Editing a minibinder against an Fe-S metabolism associated domain

The starting design was a helical minibinder of 67 residues, with its second and third helices resting against an Fe-S metabolism associated domain-containing protein. All structures and binding effects described here were predicted by computation, and none was measured in an experiment.

Target sequence: MGDRPWPEALDPIVAEFQDCFDSMERYELLFEYASNATNPLPQDKWNDANMIHGCQSRAHVECTLDSSGLFRMRGGADAQIVQGLMEITRIAVDGSSCEQVSSLTPEFAEAMGFNSALTPSRSNGFKNMLDRVVNEASRLMRGNENGQ

Starting binder sequence: PPKISEMNVDQAVESFKQLKEKGVVTPEISKAYLKVLEQALGDDGAENEQKAKELVKDVKAVAAANQ

Folding the sequences together gives this model.
Amino acid sequence: MGDRPWPEALDPIVAEFQDCFDSMERYELLFEYASNATNPLPQDKWNDANMIHGCQSRAHVECTLDSSGLFRMRGGADAQIVQGLMEITRIAVDGSSCEQVSSLTPEFAEAMGFNSALTPSRSNGFKNMLDRVVNEASRLMRGNENGQ
Amino acid sequence: PPKISEMNVDQAVESFKQLKEKGVVTPEISKAYLKVLEQALGDDGAENEQKAKELVKDVKAVAAANQ
């Protein structure tokens, strides 16, 4: 078990969502995160390889290492609620080591109130997206190791 | 006419417009529309999302004006 339930970058965001009175305010805040998303994955880069299965809407995630070997995520979705969730996840993982990203859990989403706000189908899609990000970090970390 | 709780997004947009034009939106009516729109945002795909977002703003503006 890590020292923290989620990366430090999420602390003010979790607090912001915990201040919402209801799920409608949470959706409105997600719309703000979606509209302010950093470097989202454009539709001309959506393909079968980067698709997240189990989503009612279309959702796509690309994960790479930057020139310093730090994790980078780009998310694209046709629903703004999903794009907002992807942006929050990007904030959690961008610029982190693959080891840090591989330890990410859905606890931050629970703390933000999404267990009650999302349908089971959307909750499964979000969980699949998080699993994809964690698995990509593990893959990139192993690909970076030289057998040591 | 269907109960507010049973409306899809298109029905909600049209029916709220009529209530607003008649000046009969109460706090209880506003809550009912917000609940329908909350469910629509949780379940619907992208195509109705923009309409739901815009109606939420309208319902909240009317609710704020009623205080």

From the binder's second helix, E38 and L41 reached a helical stretch of the target carrying M24, Y27 and F31, while G42, D43 and the loop residue D44 lay near the target's T119 and R122. From the third helix, A46 and E49 met the target between D78 and I81. Farther along, the binder's K53, V56 and K60 faced the target's F31, M24 and E28, respectively. Each variant was made from the working design, meaning the best design up to that point, and compared with it.

The first edit was G42Y. The binder's glycine, at the end of the second helix, made a backbone hydrogen bond to the target's R122. Predicted binding was far weaker, and the variant had no reliable placement on the target. In this arrangement of the interface, there may have been no easy way to fit a large ring where there had been no side chain.

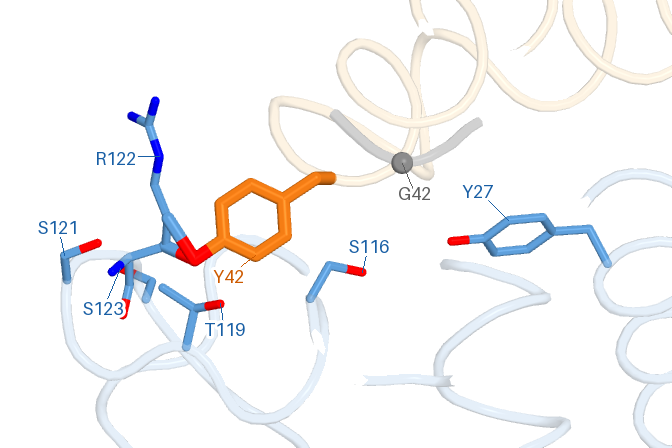
G42Y is shown near the target's T119 and R122, with the old residue in gray, the new one in orange and target residues in blue. Throughout, dashed lines are the polar contacts of just the one model drawn; only those that persist from model to model count as bonds in the text.

L41P changed a second-helix leucine that nestled against the target's M24, Y27, F31 and I81. This variant ranked far lower, with no dependable bound structure. Proline lacks both the reach of leucine and the backbone NH that a helix uses for hydrogen bonding, so it probably cost hydrophobic contact and distorted the helix.

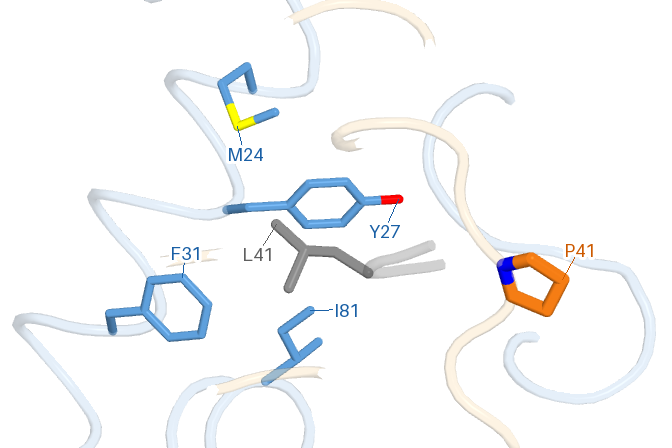
L41P is overlaid on the earlier design's pose beside the target's M24, Y27, F31 and I81.

In the third helix, K53P replaced a lysine that lay against the target's F31. The edit was predicted to be very harmful, and the binder's position became uncertain. A proline here would likely bend a helix that presents contacts on both sides of it.

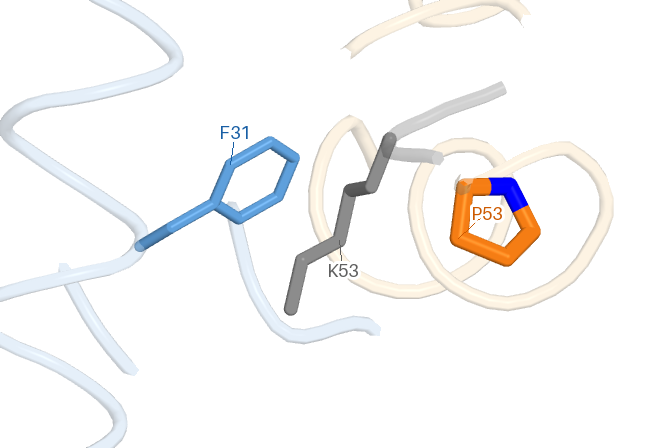
K53P is laid onto the earlier design's pose next to the target's F31.

E38Q swapped an acid for its amide. The binder's glutamate touched the target's S23 and Y27 and made hydrogen bonds to the backbone of S23 and M24. The change was expected to hurt badly, and no convincing complex emerged. Glutamine keeps the shape but loses the charge, which suggests that the charge mattered. Backbone NH groups near the start of a helix, like this part of the target, often favor a carboxylate.

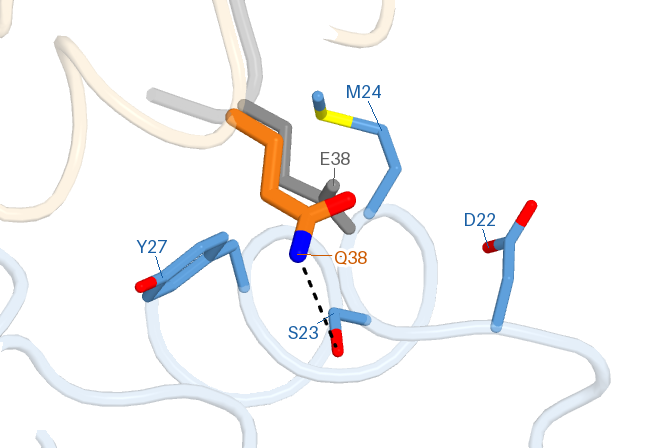
E38Q appears with the target's D22, S23, M24 and Y27.

K53M returned to the binder's lysine beside the target's F31. Predicted binding was stronger, and this became the working design. The methionine lay against the target's Y27 and E28 as well as F31. A flexible, uncharged chain that is comfortable in a helix plausibly suited these aromatic rings better than one with a charged tip.

The interface also shifted elsewhere. The binder's E49 gained contact with the target's I81 and a salt bridge to R122. Meanwhile, the binder's L41 lost touch with the target's I81, and the binder's E38 gave up its hydrogen bonds to the target backbone. The benefit may therefore have involved more than the local packing.

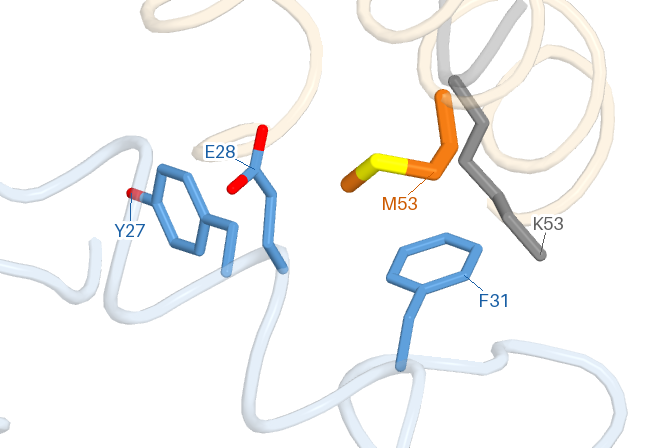
K53M is drawn beside the target's Y27, E28 and F31.

With M53 in place, E38F put an aromatic ring where the binder's glutamate still leaned on the target's S23 and Y27. It ranked much lower and yielded no trustworthy pose. The ring may have been too bulky, though the earlier glutamine result suggested that losing the charge could be enough.

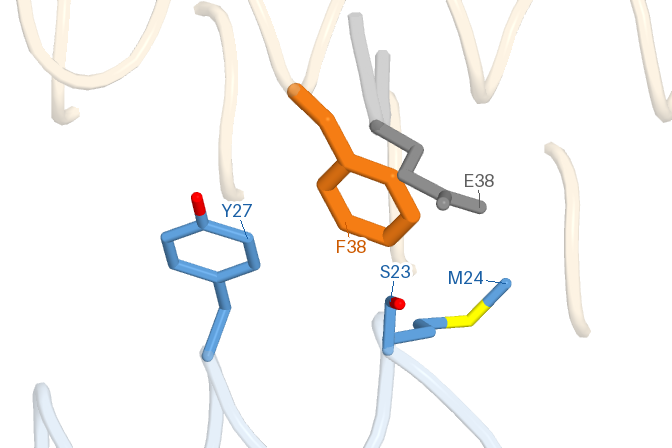
E38F is shown with the target's S23, M24 and Y27.

E38L tried a smaller hydrophobic side chain in place of the same glutamate, by the target's S23 and Y27. Predicted binding was again much weaker, with the docking left unresolved. All three replacements had removed the negative charge, making it the likeliest common cause. The contacts did not fully explain this, since the glutamate's hydrogen bonds were already absent from the working design.

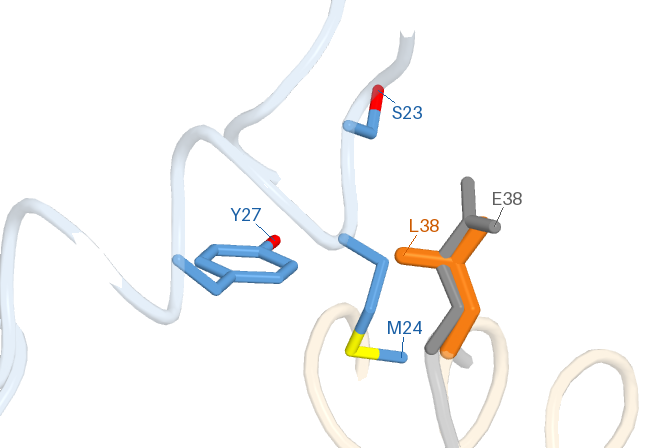
L38, from the edit E38L, is drawn among the target's S23, M24 and Y27.

G42Y was then made in the design carrying M53, where the glycine's backbone hydrogen bond went to the target's T119 instead of R122. This time it was predicted to be helpful, and the working design became K53M+G42Y. The tyrosine spread against the target's A117, L118 and T119, where a helix runs into a loop. The rearrangement that came with M53 may have given the ring room to lie there. The same edit had thus produced opposite predictions in two binders that differed by a single residue.

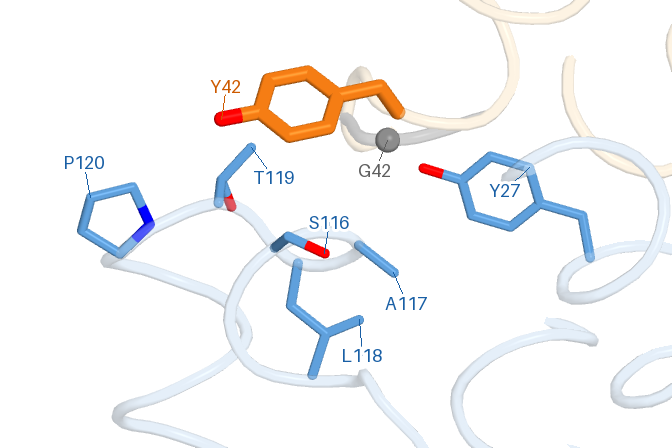
G42Y is shown with the target's Y27 and the stretch from S116 to P120.

D44S altered the loop between the binder's second and third helices, where the aspartate now only grazed the target's R122. The edit was expected to hurt severely, and the complex could not be modelled with confidence. So faint a contact did little to explain the result. The loop's preferred shape may have been involved.

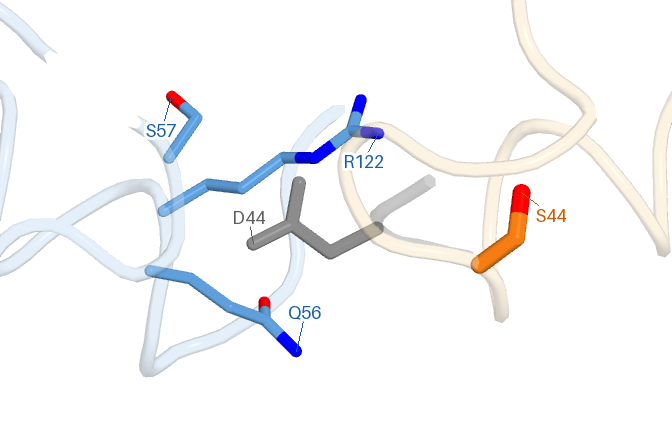
D44S appears near the target's Q56, S57 and R122.

Early in the third helix, A46P replaced an alanine that sat against the target's D78 and A79. The variant ranked far below the working design and found no well-defined position on the target. Proline is often tolerated near the start of a helix, but here its ring may have disturbed the close approach to the target's loop.

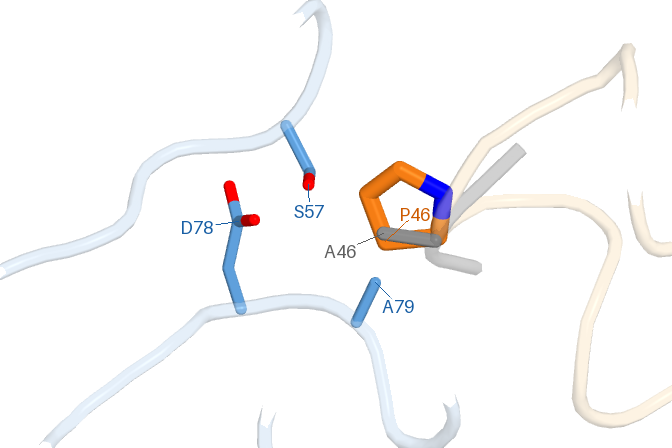
A46P is drawn with the target's S57, D78 and A79.

Q50R lengthened a third-helix residue that only brushed the target's F31. It was predicted to be harmless, with no clear gain, and was not kept. The arginine did reach the target's Q80. This position probably lay at the rim of the interface, where an extra contact by a flexible, exposed side chain is worth little.

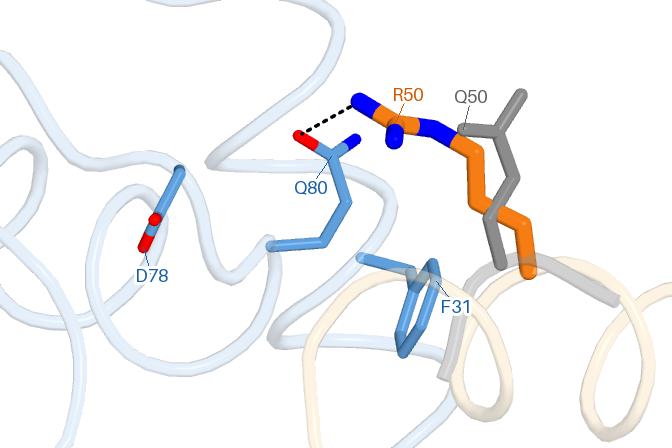
Q50R is shown beside the target's F31, D78 and Q80.

K60L changed the third-helix lysine that rested on the target's E28 and formed a salt bridge with it. Predicted binding became far weaker, and no credible pose remained. Leucine cannot pair with an acid, so the likely cost was the lost salt bridge. Unlike the lysine at binder position 53, this one had an oppositely charged partner.

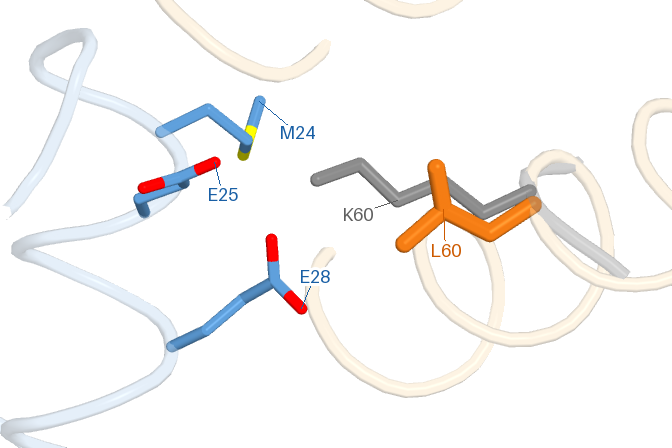
K60L is superimposed on the earlier design's pose near the target's M24, E25 and E28.

E49W replaced a third-helix glutamate with several roles. It touched the target's A79 and I81, hydrogen-bonded to the backbone of Q80 and made the salt bridge to R122. The edit was predicted to be highly harmful, leaving the binding arrangement in doubt. Tryptophan can neither stand in for a carboxylate as an acceptor nor balance an arginine's charge, and its bulk probably added to the problem.

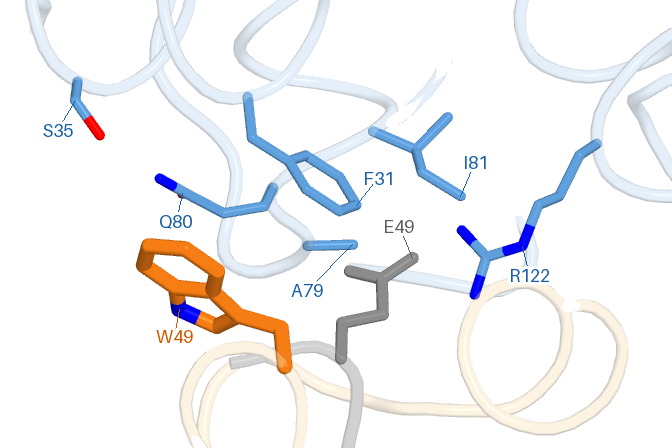
E49W appears among the target's F31, A79, Q80, I81 and R122.

Back in the second helix, L37R changed a leucine that made only glancing contact with the target's M24. It ranked far lower, without a reliable complex. The direct contact seemed too slight to account for that. The leucine may have supported the binder's own helix packing, or a positive charge may have been unwelcome beside the hydrophobic patch.

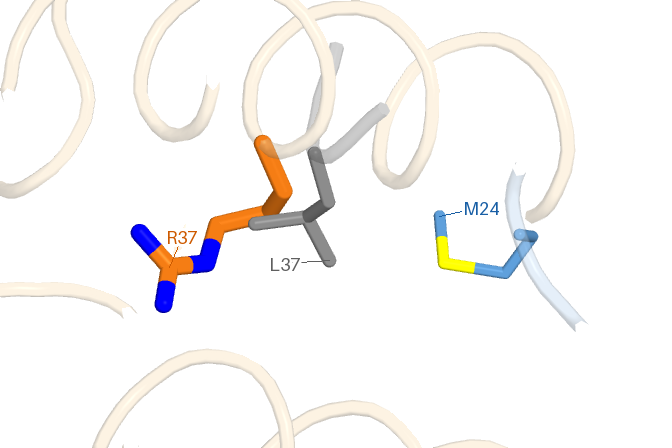
L37R is placed on the earlier design's pose beside the target's M24.

Y42I exchanged the binder's tyrosine, which covered the target's A117, L118 and T119, for a branched aliphatic residue. The change was expected to hurt greatly, and the binder's placement was no longer clear. Isoleucine is shorter and branches close to the backbone, so it likely could not reproduce the broad contact of the ring.

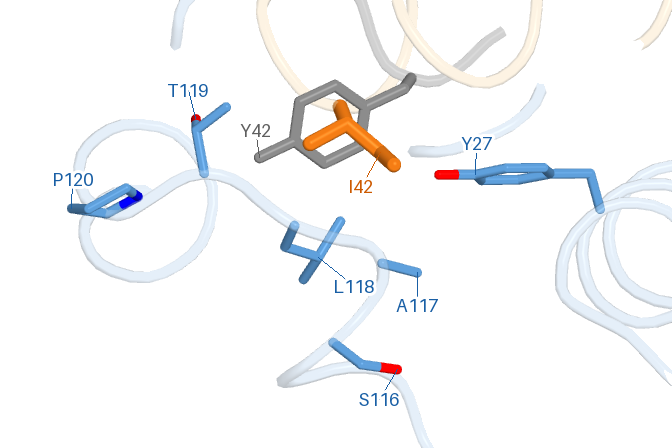
Y42I is drawn with the target's Y27 and residues S116 through P120.

Y42L offered a side chain that branches farther out, in place of the same tyrosine against the target's A117 to T119. Predicted binding was much weaker here too, with no secure pose. Hydrophobicity alone therefore seemed insufficient. The tyrosine's flat shape, length or hydroxyl could each have mattered, and these variants did not separate them.

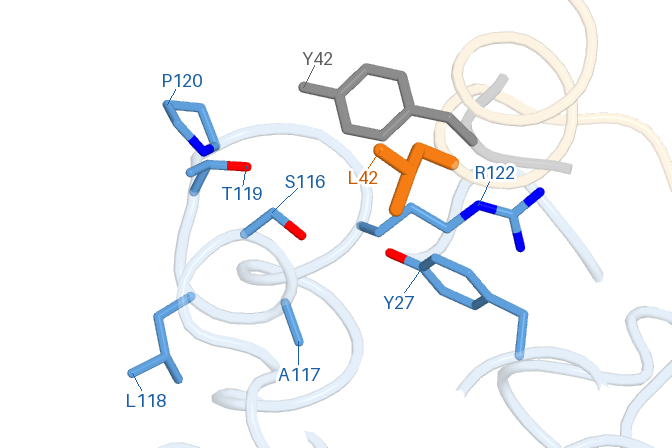
Y42L is shown with the target's Y27, S116 through P120, and R122.

D44G removed the side chain of the binder's loop aspartate, which scarcely met the target's R122. This variant ranked higher, and the working design became K53M+G42Y+D44G. The glycine had just as marginal a contact with the target's R122, so the contacts did not explain the gain. Glycine can adopt backbone angles that are difficult for other residues, and aspartate generally tolerates such angles better than serine. A turn of that kind would fit the results for all three residues, though this remained an inference.

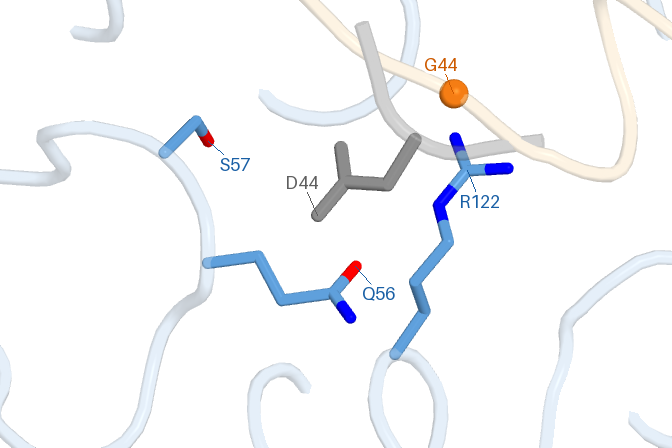
D44G is drawn near the target's Q56, S57 and R122.

A46P was tried again with the glycine-containing loop, the binder's alanine still resting on the target's D78 and A79. The edit was once more predicted to be very harmful. This time a pose was obtained, in which proline touched the target's D78 but no longer A79. That supported the idea that the small alanine allowed a close fit which proline could not match.

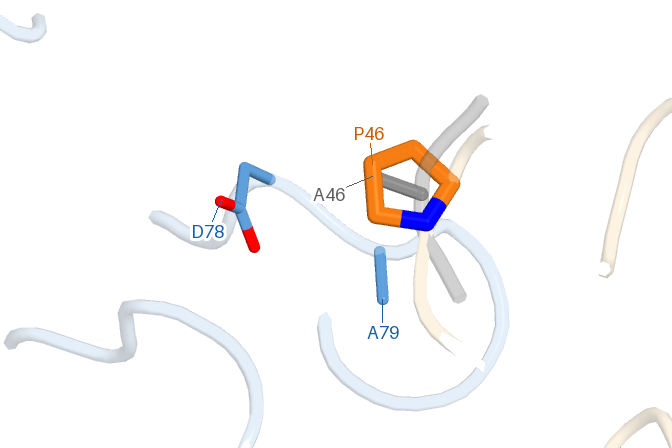
A46P appears beside the target's D78 and A79.

Y33F removed a hydroxyl from a second-helix tyrosine that had no consistent contact with the target. Predicted binding was essentially unchanged, and the edit was not carried forward. The phenylalanine likewise stayed clear of the target, and it presumably preserved whatever the ring contributed within the binder.

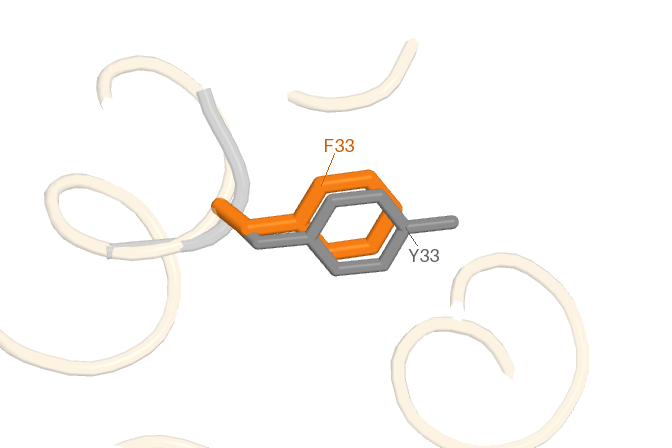
Y33F is shown with no target residue close enough to be drawn.

The best design overall was K53M+G42Y+D44G. It ranked far above the starting design, and its interface was predicted with confidence.

Final binder sequence: PPKISEMNVDQAVESFKQLKEKGVVTPEISKAYLKVLEQALYDGGAENEQKAMELVKDVKAVAAANQ

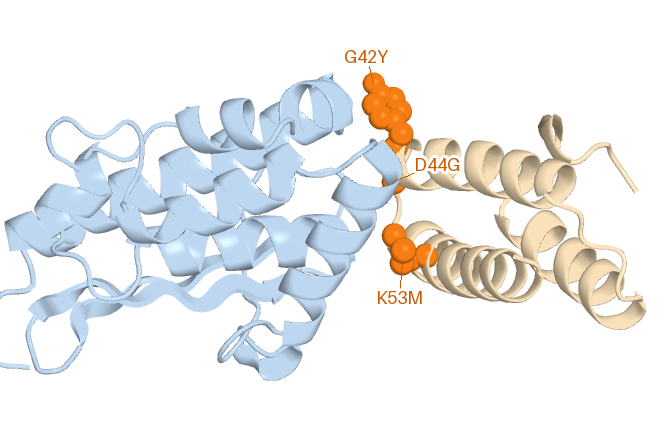
The whole final complex is shown with the target in pale blue, the binder in pale orange and the side chains that differ from the start as orange spheres.

For this target, the predictions favored covering the patch at M24, Y27 and F31 with hydrophobic side chains, supplied by the binder's L41 and M53, with V56 alongside. They favored tyrosine at binder position 42 against the target's A117 to T119, but only once M53 was present. In the final model, the backbones of the binder's L41 and Y42 also hydrogen-bonded to the target's R122. Around these contacts, the preferred binder residues were charged: E38 by the target's S23 and M24, E49 between the target's R122 and the backbone of Q80 and I81, and K60 opposite the target's E28. Small residues did best at two other binder positions, alanine at 46 against the target's D78 and A79, and glycine at 44 in the loop.

The changes tried at binder positions 33 and 50 made little predicted difference. The predictions argued against proline at binder positions 41, 46 and 53, isoleucine or leucine at 42, serine at 44 and arginine at 37. They also consistently disfavored trading the binder's E38, E49 or K60 for an uncharged side chain.